How can an antibody grip a surface where lysines, arginines and glutamates lie among nonpolar patches? It must cover those patches without stranding charged groups away from water or a partner. That is the problem posed by the helices and strands of this ArnR1-like winged helix-turn-helix domain-containing protein.

Target sequence: MVLNSSQKLIVYALSEFYNSLNQPLTEKPVHVRTSKITFIELLETAMIISAHKRALYKNIEFLEQQKYITYRNHMIAFTAKGLKELAKINKEIECYHALKQYFQTIEKPKRKLQTVMRE

Starting antibody Fv: VH: QVQLVQSGGGLVQPGGSLRVSCAASGFNLGEYHMDWVRQAPGKGFEWVGRSNTESLGFTTEYAASVRGRFTISRHTSEDLLYLELNTVKTEDTAVYFCARWDEGVVWPGGIEPPKNIWGQGTMVTVSS VL: DIQMTQSPSSVSASVGDRVIITCRASQGIDDELAWYQQKPGRAPRLLIYDASNLYSGVPSRFSGRGSGTEFTLTINSLQPEDFATYYCQQDYTTALTFGGGTKVEIK

Predicted starting complex, target first:
């Protein structure tokens, strides 16, 4: 199964949200969880993935149906399948980041290209 | 204690109907996808169908071999899962199991590994 | 549907033997394969999940390997309680499918 762009962004957003929630105001991380409703409201407010709440609900339902995410006591969590998909997404992001860094270090094509091609 | 206890089943004639029940205890039935799986005498297993979670509206999916003839439903206030077998054929003769498929849950700071739970099985015999 | 081909269909073995059971998927299923043990008249018991992870309470003489399309279950030093039928099962798709089973019998 291949996720569409919105679904990948939702998977990534859940990961980043949990990472931010567990950054401590103290030295120890706080293991905070979020509900489906809270997560959807955050996504809607940000307007990064979709401006329409119905589309967000449909994509999150698809992720649950395909077992990328699940709920326990109304709190949204990744499954092992969801984490495998997140790893693929992160690898894609790393690839784009590496390309951006590569071309940011290139100056005039003659000398810098020869140096980079040597590697 | 977390468990699934089945009831129902028995002898039914071809073309007839019956219902197998699965009672959950020790967990919230609505949070889990629930499956029916069958095993014909002396043979392996065949997936029958799934009831999805409450968050998905308890939508159902079926194997092609039973689609249109079998119905999976829930009574979540009673923690009950049902399989209704209609228009049965002799090839439907099997032990029917309900199962909870736990995908494993990953939280910040912890992993809850998979915990699969099966009912004890209920024999359905289709014979004239 | 994903076809799961399991071999051998049966094996005769003695206590202490090493038993290897193979499962082949008709398409790639990553590591989304489970191994079950079933004794007559009983529900199956989960042994291995995600191809190689030992389920809680399962003895360490059981191990699983593989990914993609080829998977194995190994029983090191077979014990009397290990005489049973073993099944692989994929959950890569919603339509779950099972191997045909391997009966491990006393020689």
């Amino acid at each position: 199964m291949v996720l569409n762009s919105s679904q990948k962004l939702i998977v990534y957003a859940l990961s980043e949200f949990y990472n931010s929630l567990n950054q401590p105001l103290t030295e120890k991380p706080v293991h905070v969880r979020t509900s489906k409703i809270t997560f959807i409201e955050l996504l809607e407010t940000a307007m990064i993935i979709s401006a329409h709440k119905r589309a967000l609900y449909k994509n999150i339902e698809f992720l649950e149906q395909q077992k990328y995410i699940t709920y326990r006591n109304h709190m949204i969590a990744f499954t092992a399948k969801g984490l495998k998909e997140l790893a693929k997404i992160n690898k894609e992001i790393e690839c784009y980041h590496a390309l951006k860094q590569y071309f940011q270090t290139i100056e005039k094509p003659k000398r810098k290209l020869q140096t980079v091609m040597r590697e | 204690q977390v468990q699934l206890v089945q009831s129902g089943g028995g002898l039914v004639q071809p073309g007839g109907s019956l219902r197998v029940s699965c009672a959950a205890s020790g967990f919230n039935l609505g949070e889990y996808h629930m499956d029916w799986v069958r095993q014909a005498p002396g043979k392996g297993f065949e997936w029958v169908g799934r009831s999805n979670t409450e968050s998905l509206g308890f939508t159902t999916e079926y194997a092609a071999s039973v689609r249109g003839r079998f119905t999976i439903s829930r009574h979540t206030s009673e923690d009950l899962l049902y399989l209704e077998l209609n228009t049965v054929k002799t090839e439907d003769t099997a032990v029917y199991f309900c199962a909870r498929w736990d995908e494993g849950v990953v939280w910040p700071g912890g992993i809850e590994p998979p915990k699969n739970i099966w009912g004890q099985g209920t024999m359905v015999t289709v014979s004239s | 549907d994903i076809q799961m081909t399991q071999s051998p269909s049966s094996v005769s073995a003695s206590v202490g033997d090493r038993v290897i059971i193979t499962c082949r998927a008709s398409q790639g299923i990553d590591d989304e394969l489970a191994w079950y043990q079933q004794k007559p008249g009983r529900a199956p018991r989960l042994l291995i999940y995600d191809a190689s992870n030992l389920y809680s309470g399962v003895p360490s003489r059981f191990s699983g390997r593989g990914s993609g399309t080829e998977f194995t279950l190994t029983i090191n030093s077979l014990q009397p309680e290990d005489f049973a039928t073993y099944y692989c099962q994929q959950d890569y798709t919603t339509a779950l499918t099972f191997g045909g089973g391997t009966k491990v019998e006393i020689k």

H: and L: mark the antibody's heavy and light chains, target residues have no prefix, and numbering is sequential along each chain. All structures and binding changes here are computed predictions, not experimental observations. Each variant is compared with the baseline, the best design so far.

## Variant 1

Can CDR-H3 take a smaller aromatic, H:W107Y?

Prediction: Computed binding is about the same, and the baseline stays. Tryptophan lies against R33, R72, M75, I76 and A77. Tyrosine loses M75 and I76 but keeps the rest, suggesting that a flat ring against the arginines does much of the work.

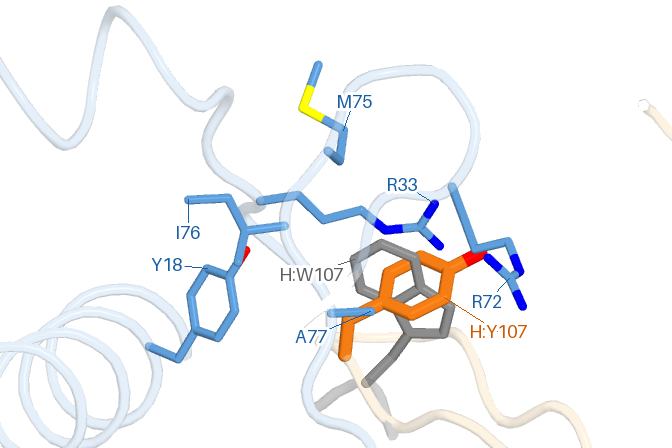
H:W107Y near R33, R72 and A77, with the old side chain gray, the new one orange and target residues blue. The close-ups each come from a single predicted structure, whose polar contacts are dashed; a bond that most other predictions lack is treated as absent in the text.

## Variant 2

What does H:G104A do in CDR-H3?

Prediction: It is expected to hurt. Glycine only grazes F78, T79 and A80, whereas alanine forms a backbone hydrogen bond with A80. K67 trades its packing against H:H33 for salt bridges with L:E32 and L:D91. These new bonds do not explain the loss; the loop may need glycine's flexibility.

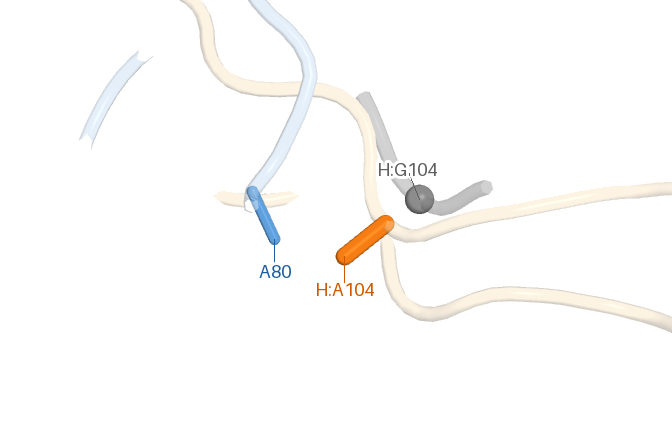
H:G104A beside A80.

## Variant 3

What if H:D102N removes a charge from CDR-H3?

Prediction: Affinity is predicted to hold roughly steady, so aspartate stays. The salt bridge to R72 disappears, but H:V105 gains packing on A77, F78 and T79, which may compensate.

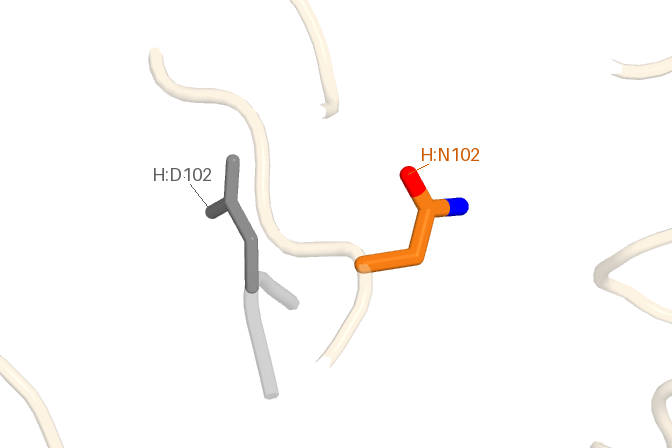
H:D102N, with the old binder laid onto the new pose.

## Variant 4

How does H:L56F fare in CDR-H2?

Prediction: There is a large predicted loss. Leucine rests against E61, E64 and Q65 on a target helix. The variant cannot be placed reliably, so crowding by the rigid ring is only a possible cause.

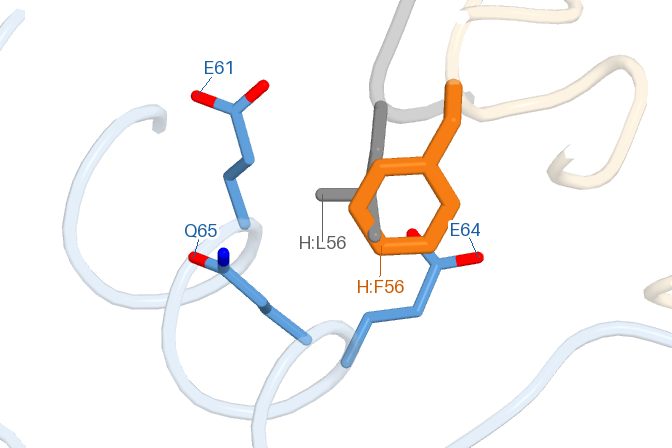
H:L56F with E61, E64 and Q65.

## Variant 5

Does an acid suit CDR-H1 in H:Y32D?

Prediction: Computed binding goes down. Tyrosine both packs against R72 and hydrogen-bonds to it, while the short aspartate hardly reaches it. Even a new salt bridge from H:E112 to R72 apparently cannot make up for the ring.

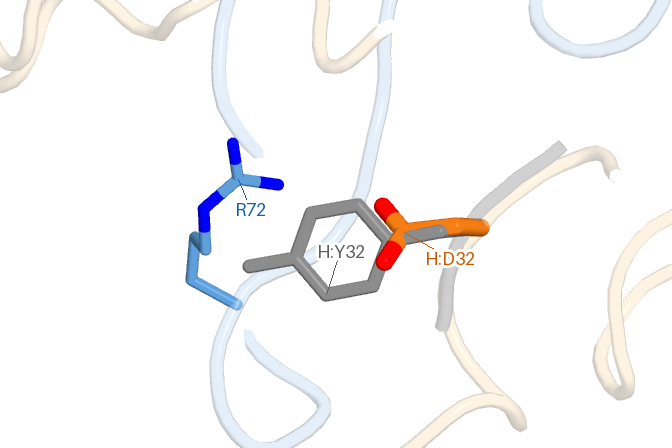
H:Y32D beside R72.

## Variant 6

What follows from L:E32V in CDR-L1?

Prediction: The predicted effect is negative, and the pose is uncertain. Glutamate only brushes K81 and K84, but attraction between charges extends beyond contact, and valine presumably forfeits it.

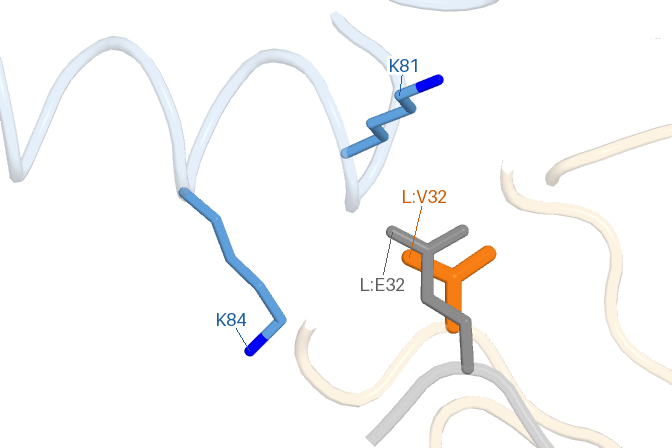
L:E32V near K81 and K84.

## Variant 7

Can CDR-H2 exchange one branched side chain for another, H:T53I?

Prediction: Predicted affinity is far lower. Threonine hydrogen-bonds to E64, which isoleucine's side chain cannot do. No dependable pose emerges, but a hydrocarbon next to that carboxylate is plausibly costly.

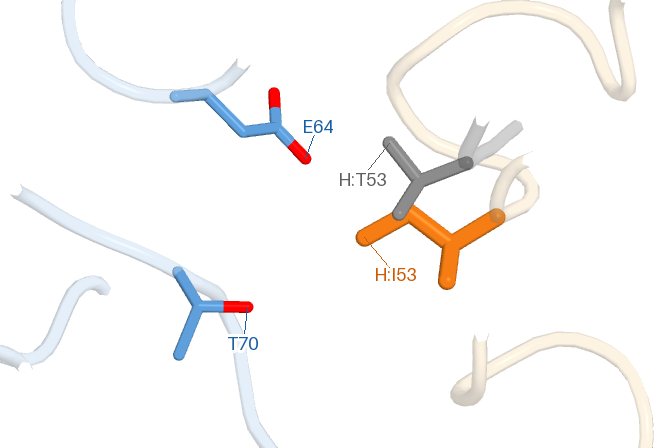
H:T53I with E64 and T70.

## Variant 8

What happens with H:P108H in CDR-H3?

Prediction: The result is a predicted loss. Proline nestles against Y18 and N22. Histidine keeps N22 and adds a hydrogen bond to H31 involving the backbone, but leaves Y18. That packing, or proline's rigidity, seems to be worth more.

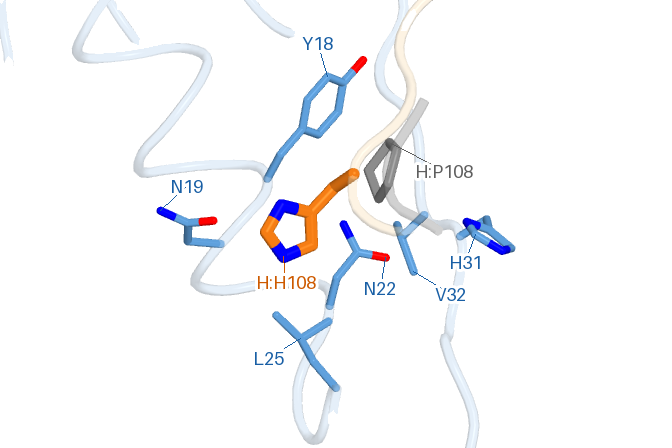
H:P108H near Y18, N22 and H31.

## Variant 9

How does the neighboring position respond to H:G109P?

Prediction: Computed binding drops sharply, with no trustworthy pose. Glycine makes only glancing contact with H31, so the cause may lie in the loop's shape, which proline tightly restricts.

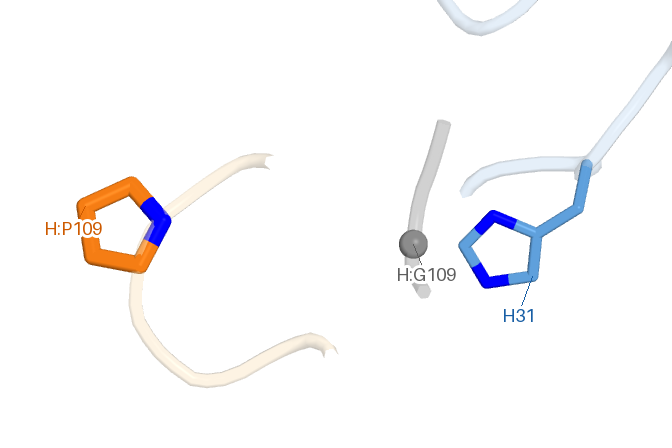
H:G109P near H31, with the variant laid onto the earlier design's pose.

## Variant 10

What does a charge reversal in CDR-H1, H:E31R, bring?

Prediction: It is expected to hurt badly. Glutamate packs on R72 and hydrogen-bonds to the backbone of N73. Arginine would put like charges together, a likely explanation, although the variant's pose is unresolved.

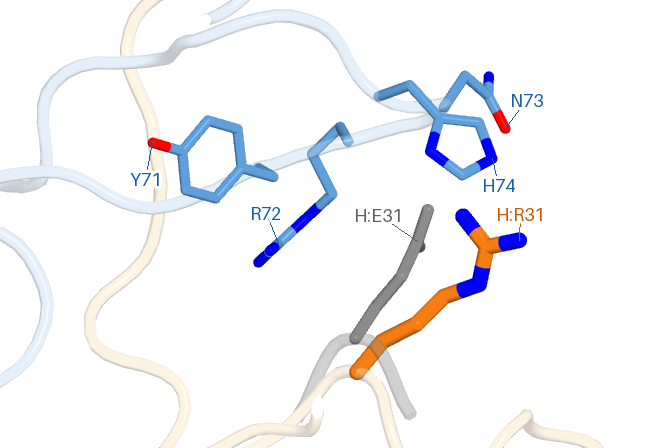
H:E31R near R72 and N73.

## Variant 11

What if H:E103G removes a CDR-H3 side chain?

Prediction: This is a predicted gain, and the variant becomes the baseline. Glutamate packs on K67 and T79 without forming a salt bridge. Glycine merely skims A80, while L:D91 now pairs with K67. Removing a poorly paired acid may relieve crowding or let the loop settle.

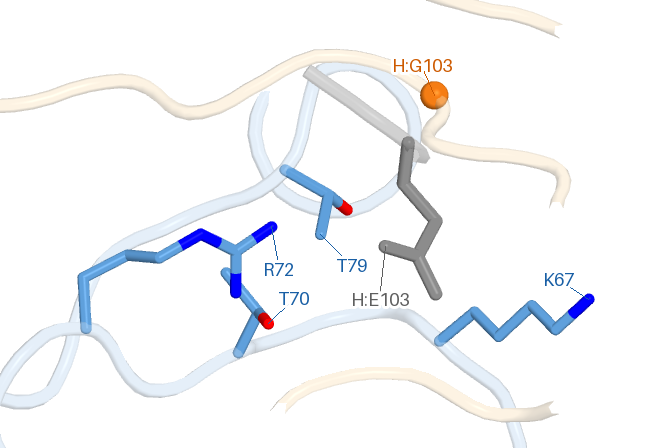
H:E103G near K67 and T79.

## Variant 12

How does H:H33F in CDR-H1 compare with this baseline?

Prediction: Predicted affinity is higher, and the edit joins H:E103G in the baseline. Histidine hydrogen-bonds to the backbone of E64 and packs on K67. Phenylalanine packs on both, probably covering the nonpolar stems of these charged residues better. The gain comes despite losing the hydrogen bond and the salt bridge from L:D91 to K67.

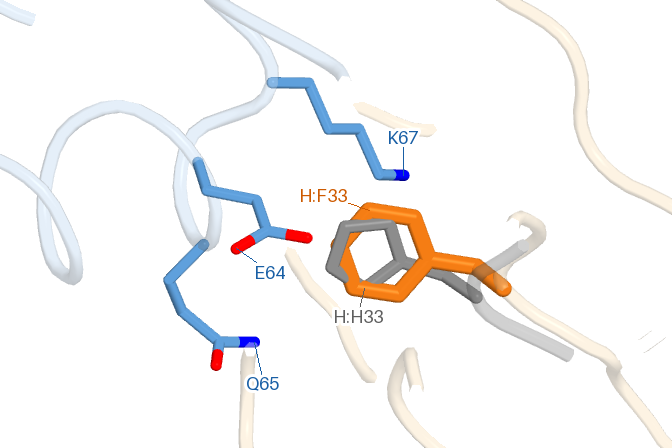
H:H33F with E64, Q65 and K67.

## Variant 13

What does H:G109L do in CDR-H3?

Prediction: The predicted effect is strongly negative. Leucine does pack on H31, but H:F33 loses E64, H:V105 loses T70 and H:V106 loses F78. Together with the proline result, this suggests that the loop needs glycine's small size or backbone freedom to sit well.

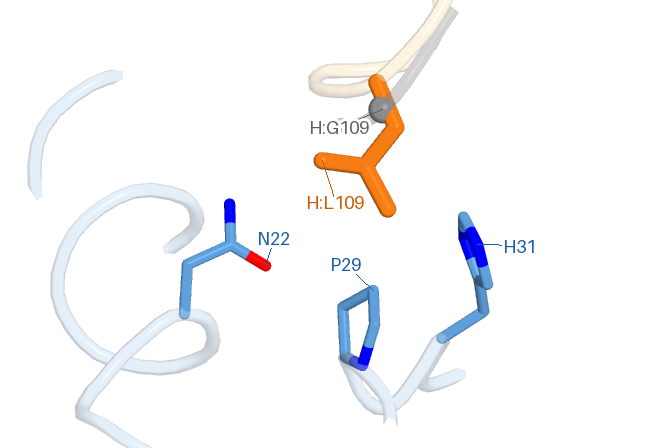
H:G109L near N22, P29 and H31.

## Variant 14

Does acid length matter in CDR-L1, as in L:E32D?

Prediction: Computed binding barely moves, and glutamate stays. In this baseline it packs on K81 and forms a salt bridge with it. Aspartate keeps that bridge, though L:D50 loses its own to K84. Set beside valine, this implies that charge matters more than length.

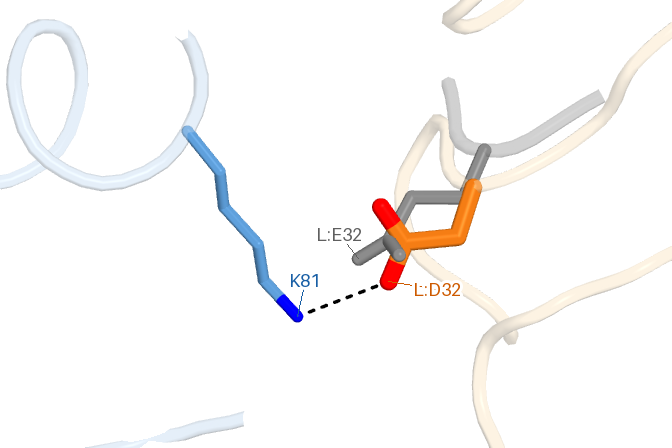
L:E32D beside K81.

## Variant 15

Can CDR-H3 take an amide in place of a ring, H:W107Q?

Prediction: Predicted affinity is lower. Glutamine gives up tryptophan's broad packing and scarcely meets R33, while H:V105 comes away from R72. Since tyrosine was tolerated, an aromatic face appears to be what counts.

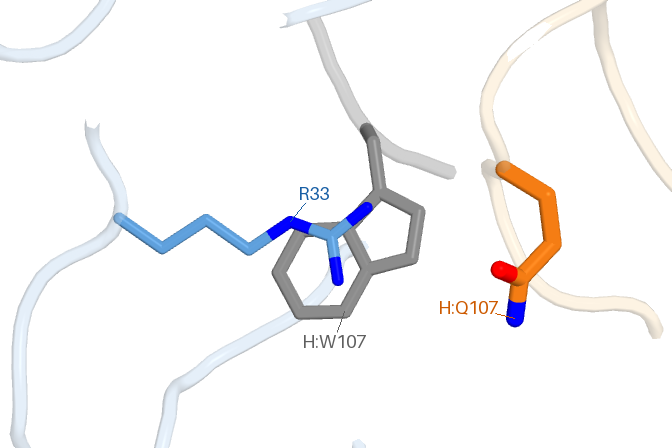
H:W107Q near R33, with the old binder laid onto the new pose.

## Variant 16

What comes of H:R50Y in CDR-H2?

Prediction: Computed binding falls steeply, and the model finds no convincing pose. Arginine sits near the like charge of K67, so the contacts do not explain why replacing it costs so much. It may support the antibody's own loops.

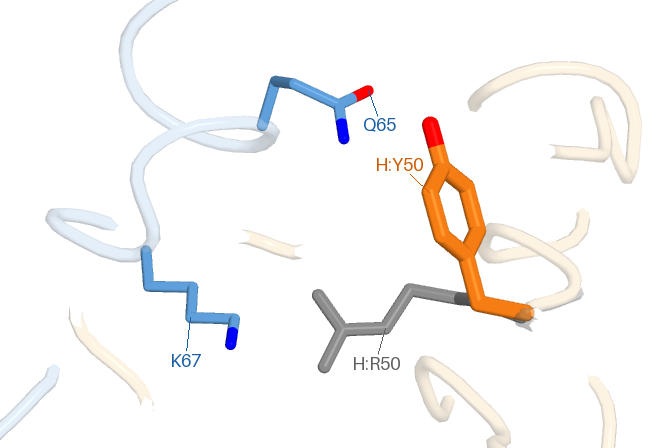
H:R50Y near Q65 and K67, with the variant laid onto the earlier design's pose.

## Variant 17

How does an aliphatic side chain, H:F33L, do in CDR-H1?

Prediction: The edit is expected to hurt, so phenylalanine stays. Leucine keeps K67 but loses E64, suggesting that it takes a broad ring to pack across both.

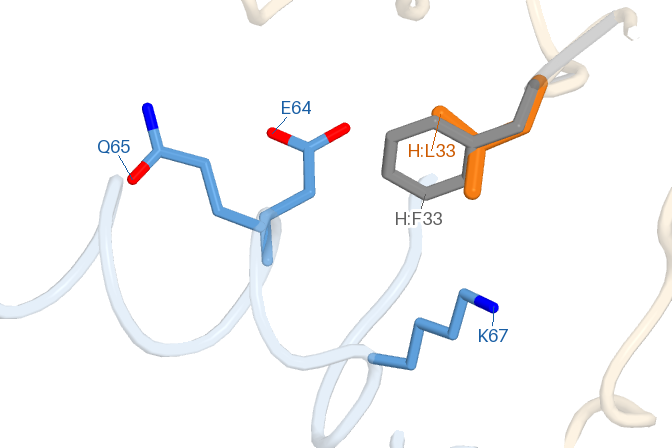
H:F33L with E64, Q65 and K67.

## What this target wants

The best design is H:E103G+H:H33F. Its predicted affinity is far higher than the start's, and its interface is modelled with moderate confidence.

Final sequence: VH: QVQLVQSGGGLVQPGGSLRVSCAASGFNLGEYFMDWVRQAPGKGFEWVGRSNTESLGFTTEYAASVRGRFTISRHTSEDLLYLELNTVKTEDTAVYFCARWDGGVVWPGGIEPPKNIWGQGTMVTVSS VL: DIQMTQSPSSVSASVGDRVIITCRASQGIDDELAWYQQKPGRAPRLLIYDASNLYSGVPSRFSGRGSGTEFTLTINSLQPEDFATYYCQQDYTTALTFGGGTKVEIK

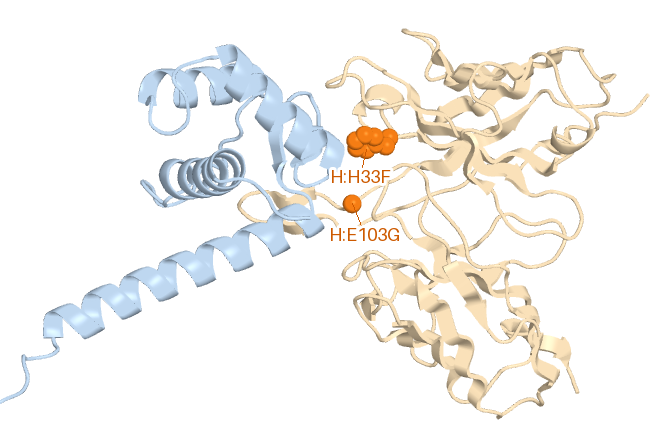
The whole final complex, with the target pale blue, the binder pale orange and side chains that differ from the start as orange spheres.

The predictions favor aromatic rings against the target's long charged side chains: H:F33 across E64 and K67, H:Y32 on R72, and tryptophan or tyrosine at H:107 against R33 and R72. Along the helix bearing E64, they favor the hydroxyl of H:T53 and the packing of H:L56. Acids suit H:31 near R72 and L:32 near K81, whereas the salt bridge from H:D102 appears dispensable.

In CDR-H3, the predictions favor H:P108 against Y18 and glycine at H:103, H:104 and H:109. In the final model, H:G103 and H:V106 form backbone hydrogen bonds with A80 and F78, respectively. The edits to avoid are those that restrict or bulk up these glycines, remove the rings, bring positive charge to R72, or replace H:R50 merely because it looks repulsive.